How does a small protein grip a surface where greasy and aromatic side chains lie among charges, amides and exposed backbone? It has to cover the nonpolar parts without stranding polar groups that were content in water. That is the problem a 91-residue minibinder faces on the 16S rRNA methyltransferase RsmD from an unclassified cyanobacterium.

Target sequence: MIRLTGGSFRGRKIGCPKGKAVRPTTAFVRESLFSILGSGIKGCHWLDVFAGCGIVGFEALSRGAAHVVAIEKAPAHAKLIEQNREALGIAPSQHQTLIMSADDWLAQAAKPGRWQGAPFDVIWLDPPFAMDDISDWIATCLSLPHLLNPEGGVVIWEHRDQAPTMANSQAEACMFDRRHYSTASVSWFRQTP

Starting binder: MKKKRKLRVVLDRDKDLMTVIGDPKKLKKVAKKFGAEASLEGDSLKVEIPIKEVQLVRFEDPDVNFAIQTALLLLNPNQDKVTKVELEIDL

The predicted pose of the binder on its target:
Amino acid sequence: MIRLTGGSFRGRKIGCPKGKAVRPTTAFVRESLFSILGSGIKGCHWLDVFAGCGIVGFEALSRGAAHVVAIEKAPAHAKLIEQNREALGIAPSQHQTLIMSADDWLAQAAKPGRWQGAPFDVIWLDPPFAMDDISDWIATCLSLPHLLNPEGGVVIWEHRDQAPTMANSQAEACMFDRRHYSTASVSWFRQTP
Amino acid sequence: MKKKRKLRVVLDRDKDLMTVIGDPKKLKKVAKKFGAEASLEGDSLKVEIPIKEVQLVRFEDPDVNFAIQTALLLLNPNQDKVTKVELEIDL
């Protein structure tokens, strides 16, 4: 069980999948993340990539996000996310899970006319730390206004290494902040004008 | 240029029905998975499955999975006036 740290669901607990493939973002990192986002969370569209148990997306809704789309490739984990949504009393209209790998989703959504949802204001990436380099994924989102809102949209990446190598230079050039915590680091990206 | 094969998903909330029309090679697996009846429409296969049976299901073919997952997202209750969704993808 993991506890929500702020917003309308503060103190509520949700279930998380057992096993080494899922590592929930810590309460401290989540509090810091939403403190930095501030009022920018209100009414935003959130993409929760590698959603796991859904904790970060549910925190976003608790703090005033308008809508969350969660990407989770494992059907058993997607079922747990759905159970957590129901337990929190969150309407299906506010939180939806797509059962896909992150790579499959992006490969499809990047193609013209394929993604018919709204552009996201926040894209949260929490890949398993066995995954080496997500920078091409980040660069693709940053280049596509139908996926990332060009008016202030951000991509946010939680990672283990304090100074990870980013092979994609466009993504690296778009990084504007990096925060180091005891358990992880978080890097922030936005389109450059 | 000559158009490629299309993949079409139709959701009807009132009938609890998903209709998928497209490449027989991709859709025979879907029909078999659900024990669904399939019929030919020209060169395409038409498969009909209740919407309730495809909730929280991952489909093997990435094009089919994306189309179905996206159609289900668009049928979402926050669009209360929407009882039907039609999605078509050029492959």
């Amino acid at each position: 069980m993991i506890r929500l740290t702020g917003g309308s669901f503060r103190g509520r607990k949700i279930g998380c999948p057992k096993g080494k493939a899922v590592r929930p973002t810590t309460a401290f990192v989540r509090e810091s993340l939403f403190s930095i986002l501030g009022s920018g969370i209100k009414g935003c569209h959130w993409l929760d990539v590698f959603a796991g148990c859904g904790i970060v997306g549910f925190e976003a809704l608790s703090r005033g996000a308008a809508h969350v789309v969660a990407i989770e490739k494992a059907p058993a984990h997607a079922k747990l996310i759905e159970q957590n949504r129901e337990a929190l009393g969150i309407a299906p209209s506010q939180h939806q899970t797509l059962i896909m790998s992150a790579d499959d989703w992006l490969a499809q959504a990047a193609k013209p006319g394929r993604w018919q949802g709204a552009p996201f204001d926040v894209i949260w990436l929490d890949p398993p730390f066995a995954m080496d380099d997500i920078s091409d994924w980040i660069a693709t989102c940053l280049s596509l206004p139908h996926l990332l809102n060009p008016e202030g949209g951000v991509v946010i990446w939680e990672h283990r290494d304090q100074a990870p190598t980013m092979a994609n230079s466009q993504a690296e050039a778009c990084m504007f902040d990096r925060r180091h915590y005891s358990t992880a680091s978080v890097s922030w990206f936005r389109q450059t004008p | 240029m000559k158009k490629k094969r299309k993949l079409r998903v139709v959701l009807d909330r009132d009938k609890d029905l998903m209709t998928v029309i497209g490449d027989p090679k991709k859709l025979k697996k879907v029909a078999k998975k659900f024990g669904a009846e399939a019929s030919l429409e020209g060169d395409s296969l038409k498969v009909e499955i209740p919407i309730k049976e495809v909730q929280l299901v991952r489909f093997e073919d990435p094009d089919v999975n994306f189309a179905i997952q996206t159609a289900l997202l668009l049928l979402n209750p926050n669009q209360d006036k929407v009882t039907k969704v039609e999605l078509e993808i050029d492959l």

All structures and binding effects here are computed, and none is measured. Each round makes swaps in the binder's current lead, the best design so far.

The binder's N76, in helix 2, hydrogen-bonds to target S93 and Q96. Does N76M reduce predicted affinity? No, it stays about the same, and so does the lead. Methionine gives up those bonds and rests on target P92, suggesting they are dispensable.

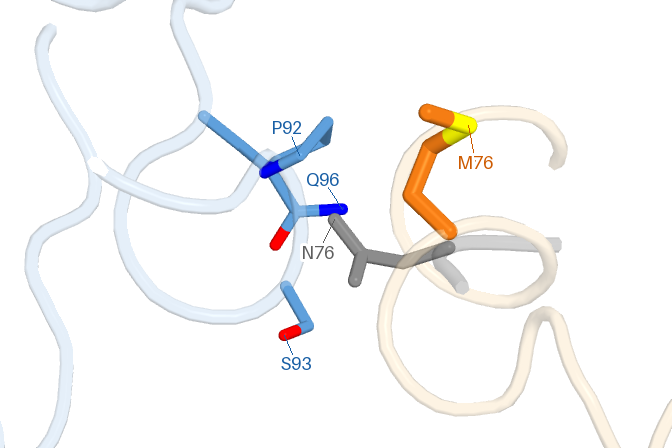
N76M beside target P92, S93 and Q96, with the old side chain gray, the new one orange and the target blue. Each close-up shows one of several predicted models, with close polar atoms joined by dashes; the text counts only contacts that most of the models share.

In the same helix, F66 nestles among target M100, W105, Q108, A109, R114 and W115, while Q69 bonds to the target's I99 backbone. Is F66E+Q69F+N76R predicted to be stronger, weaker or unchanged? Far weaker, with no reliable placement on the target. Putting a charge into largely nonpolar surroundings at 66 is a plausible cause, though untested alone.

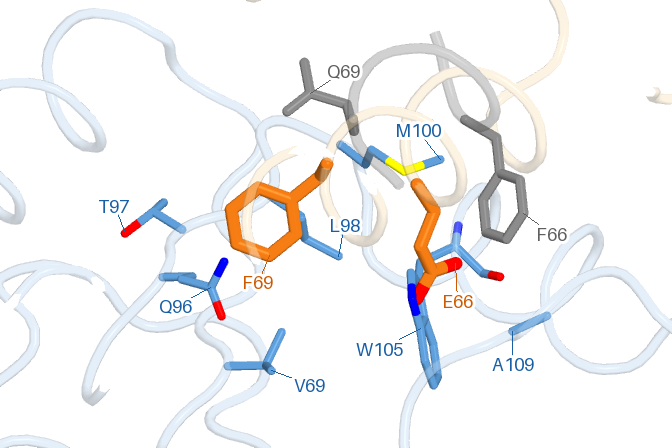
F66E and Q69F laid onto the earlier design's pose, near target L98, M100 and W105.

The binder's loop residue R58 touches target K73 and I99, and its strand residue L87 lies against target Q116. Is R58N+L87K a stronger predicted binder than the current lead? No, weaker. N58 keeps a bond to the target's K73 backbone and K87 bonds to Q116, but binder L73 and L74 lose packing, which those bonds may not repay.

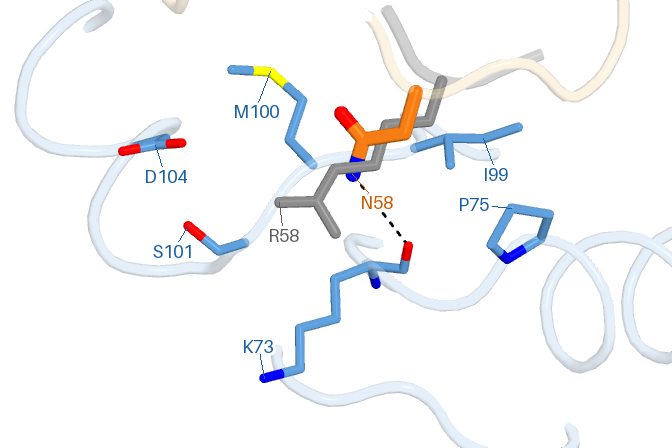
R58N near target K73 and I99.

T70 in the binder's helix 2 only grazes target R114, whose backbone bonds to that of binder D90. Does T70V+D90E outperform the current lead? Yes, in the prediction, and both swaps carry forward. E90 keeps the backbone bond, while V70 packs against target W115. Trading a hydroxyl for a methyl beside tryptophan may explain the gain, though neither swap is isolated.

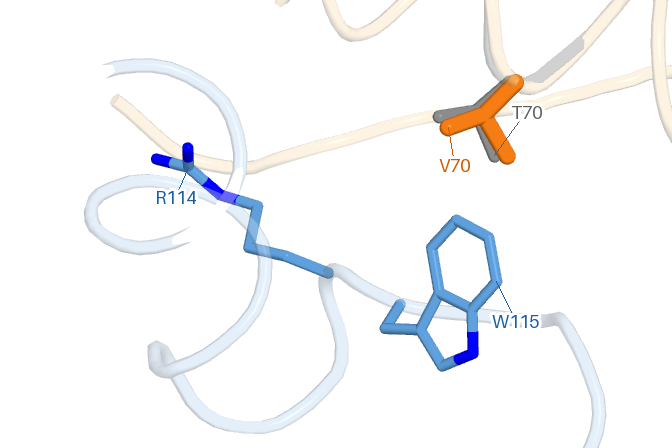
T70V beside target R114 and W115.

The binder's loop residue L56 touches target E82 and I99, F66 fills its pocket, and L73 covers target V69, Q96 and L98. Does L56N+F66Y+L73I reduce predicted affinity? Yes, it seems to fall steeply. N56 shifts to target K79, Y66 bonds to the R114 backbone but leaves A109 and W115, and I73 leaves V69. The combined loss of nonpolar contact probably matters.

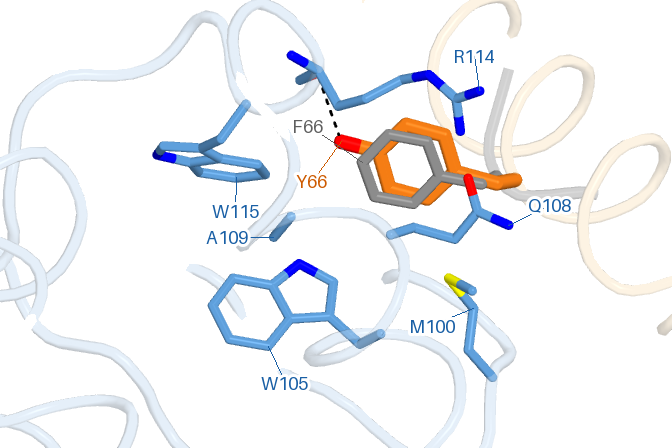
F66Y among target M100, W105, A109, R114 and W115.

Besides L56's contacts, the binder has Q69 against target L98 and I99, and E90 bonded to target R114. Is L56F+Q69N+E90K expected to enhance or reduce affinity? Neither, so the lead stands. F56 adds target A78 and K79, N69 keeps the I99 backbone bond with less packing, and K90 keeps its backbone bond. Gains and losses may cancel.

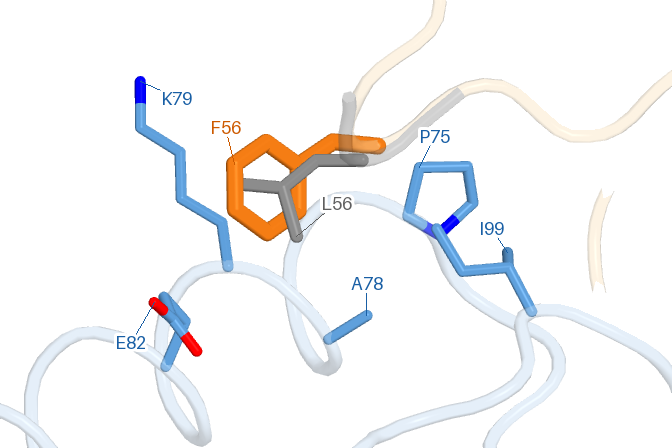
L56F near target A78, K79, E82 and I99.

The binder's E37, in a loop, makes no lasting target contact, while R58 and Q69 both touch target I99. Does E37K+R58K+Q69H lower modelled affinity? No, it raises it, and this becomes the current lead. K37 stays clear and K58 drops the bond to target K73. H69 keeps its bond to the I99 backbone and adds target M100, while binder F66 regains W105. The ring may fit more snugly, but the credit is shared.

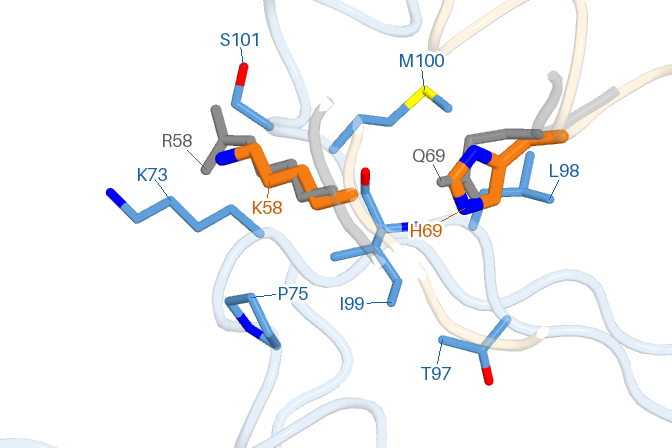
Q69H and R58K near target K73, L98, I99 and M100.

The binder's L56 still rests on target E82 and I99. Where does L56Y fall in the prediction: stronger, weaker or unchanged? Weaker. Tyrosine hydrogen-bonds to E82 but leaves I99. Since phenylalanine was tolerated alongside other swaps, the hydroxyl looks more suspect than the ring.

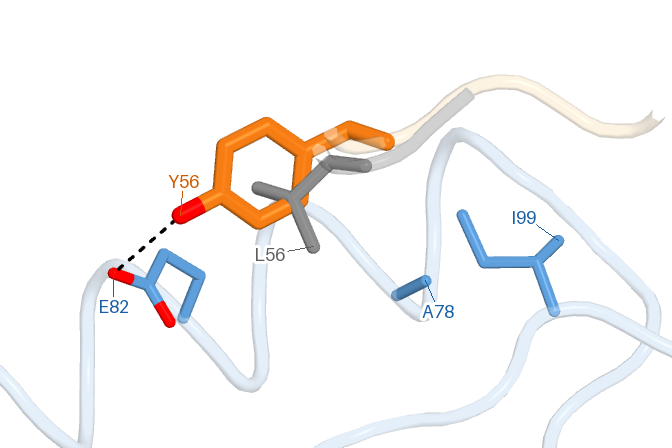
L56Y near target A78, E82 and I99.

With L56 in that same spot and the binder's terminal L91 just brushing target R114, is L56T+L91F a stronger predicted binder? No, far weaker. F91 packs against R114, but T56 hardly reaches its neighbours, binder D63 loses a salt bridge to R114, and F66 loses target W105. Either the shorter residue or the new ring could be unsettling the fit.

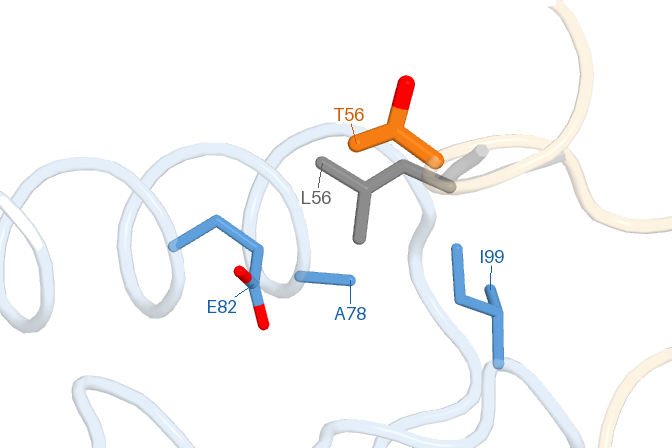
L56T near target A78, E82 and I99.

P77, in the binder's helix 2, makes only glancing contact with target S93. Does P77V outperform the current lead? Yes, it is computed to, and takes over. Valine reaches target H67, while binder N76 and Q79 gain packing nearby, though L56 leaves target I99 and L73 loses its bond to target Q96. Removing proline's constraint may help the helix end settle.

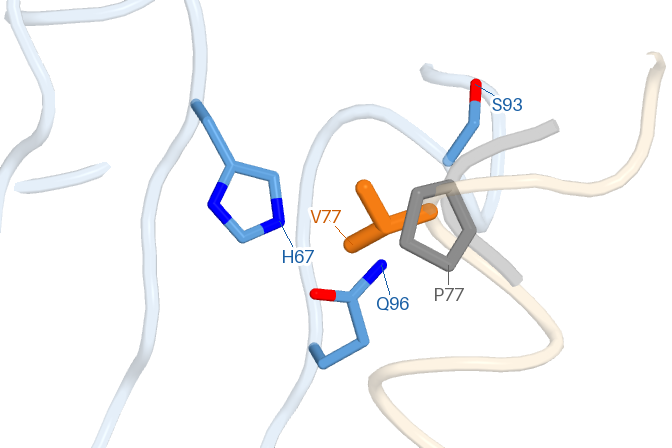
P77V near target H67, S93 and Q96.

The binder's L56 now touches only target E82, D63 pairs with target Q108 and R114, and F66 occupies its pocket. Does L56A+D63S+F66Y reduce predicted affinity? Yes, it seems to drop sharply, and no dependable pose emerges. Serine cannot form the salt bridge, alanine offers little surface and tyrosine adds a hydroxyl to the pocket, so any could contribute.

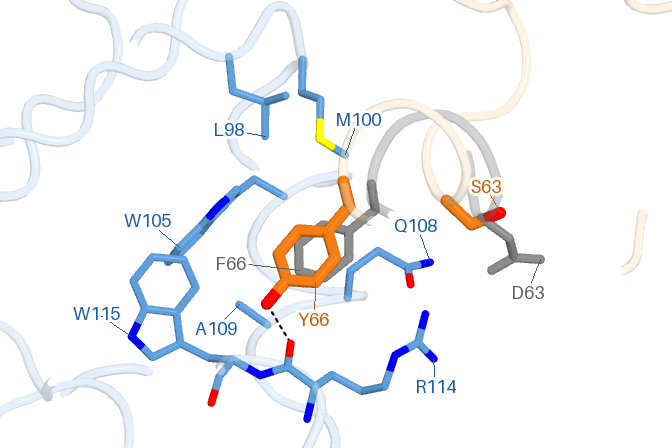
F66Y and D63S near target W105, Q108, R114 and W115.

The binder's K58 leans on target I99, and E90 bonds through its backbone to target R114. Is K58V+E90V expected to enhance or reduce affinity? To reduce it. Both contacts survive, so the contact pattern leaves this loss unexplained.

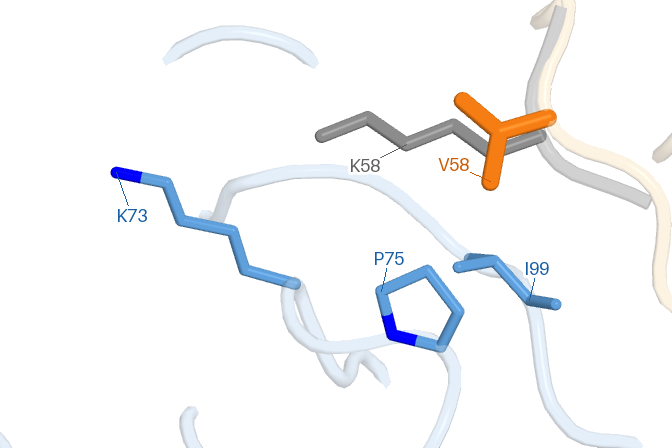
K58V near target K73, P75 and I99.

The binder's N76 now lies against target P92 and Q96. Does N76Y cut computed affinity? No, it leaves it much as it is. Tyrosine touches the same residues, suggesting spare room but little to gain.

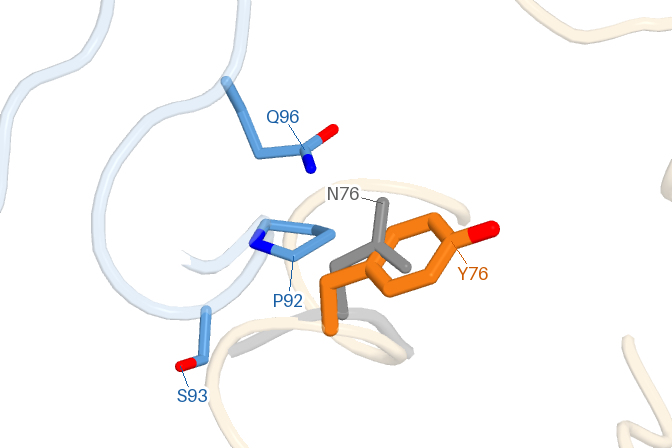
N76Y beside target P92, S93 and Q96.

The binder's F66 still reaches target W105 and W115, and L87 meets target Q116. Does F66Q+L87Y come out stronger, weaker or unchanged in the model? Far weaker. Q66 bonds to the W105 backbone and Y87 to the R114 backbone, but packing at 66 shrinks to M100 and Q108, and binder D63's salt bridge goes. The new bonds apparently cannot replace these losses.

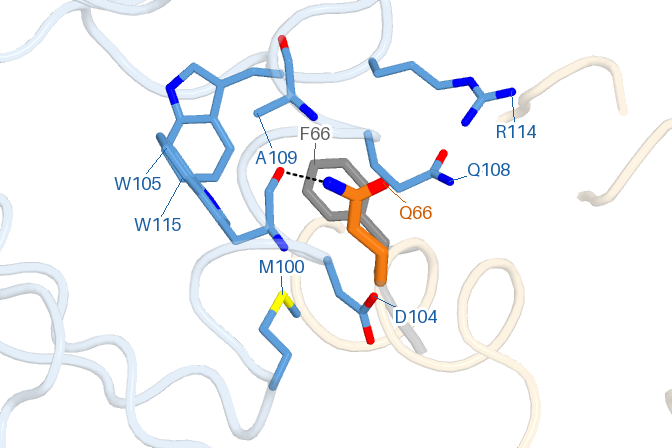
F66Q among target M100, W105, Q108 and W115.

With binder K58 on target I99 and L91 skimming target R114, is K58R+L91I a stronger predicted binder? No, roughly equivalent. Arginine restores the bond to the target's K73 backbone, and I91 stays marginal. That bond seems to add little, which also points away from R58K as the source of the earlier gain.

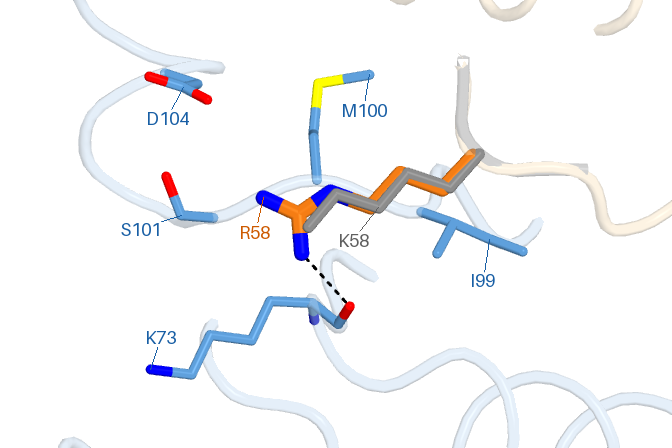
K58R near target K73 and I99.

Given binder N76's contact with target P92 and Q96, does N76T outperform the current lead? No, they are predicted to perform alike. Threonine keeps only P92, again suggesting an undemanding position.

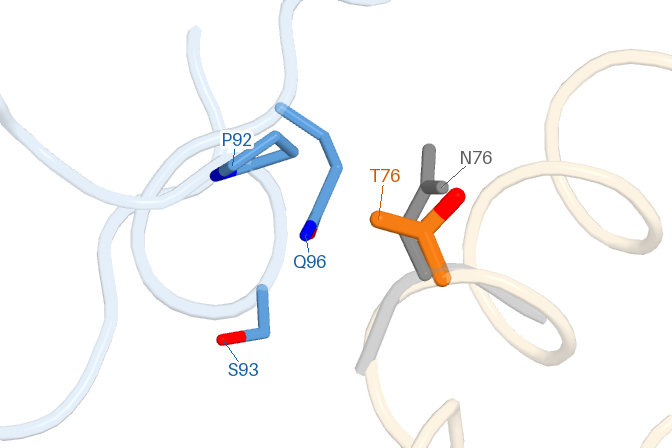
N76T beside target P92, S93 and Q96.

The binder's H69 spans target L98, I99 and M100, V77 touches target H67, and T83 sits in a loop without steady contact. Does H69Q+V77S+T83N reduce predicted affinity? Yes, it seems to decrease. Q69 keeps histidine's contacts and N83 stays clear, but S77 trades H67 for a bond to target Q96, and neighbouring packing on P92 and S93 disappears. That hints at serine, without isolating it.

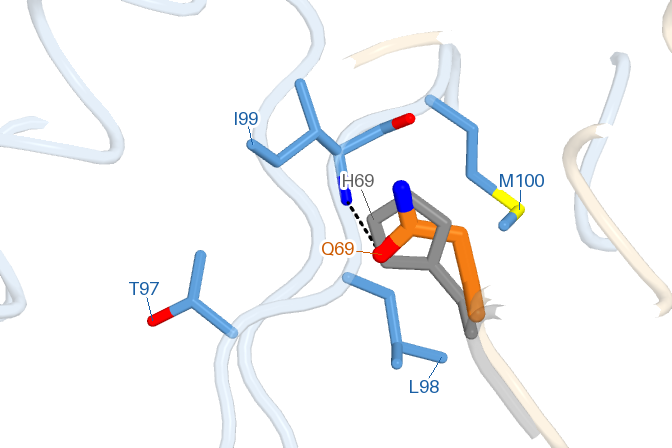
H69Q beside target L98, I99 and M100.

Which design is best overall? The one carrying T70V+D90E, E37K+R58K+Q69H and P77V, predicted to bind far better than the start, with a confidently modelled interface.

Final binder: MKKKRKLRVVLDRDKDLMTVIGDPKKLKKVAKKFGAKASLEGDSLKVEIPIKEVQLVKFEDPDVNFAIHVALLLLNVNQDKVTKVELEIEL

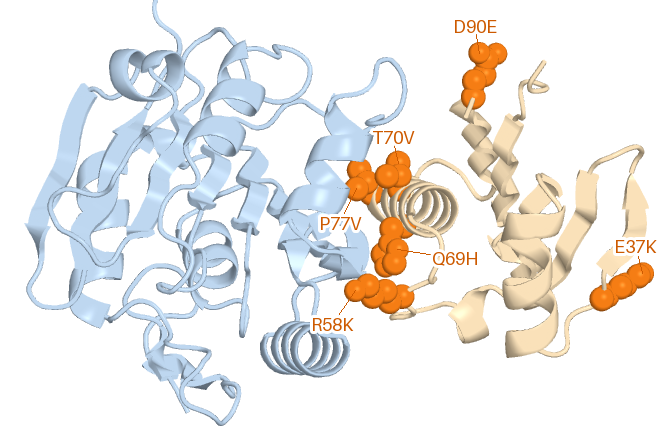
The final complex, with the target pale blue, the binder pale orange and side chains that differ from the start as orange spheres.

What does this target want? The predictions favor an interface carried by the binder's helix 2: phenylalanine at 66 among target M100, W105 and W115, aspartate at 63 facing Q108 and R114, leucine at 73, and compact nonpolar valines at 70 and 77. Binder N65 and H69 hold the target's I99 backbone, while position 90 holds that of R114.

Around this core, they favor leucine or perhaps phenylalanine at binder position 56, lysine or arginine at 58, and leucine at 87. Position 76 accepts varied uncharged side chains. They disfavor tyrosine at 56 and, on the evidence of combined swaps, small residues there or polar ones at 66 and 77. Above all, they warn against trading nonpolar packing for a new hydrogen bond.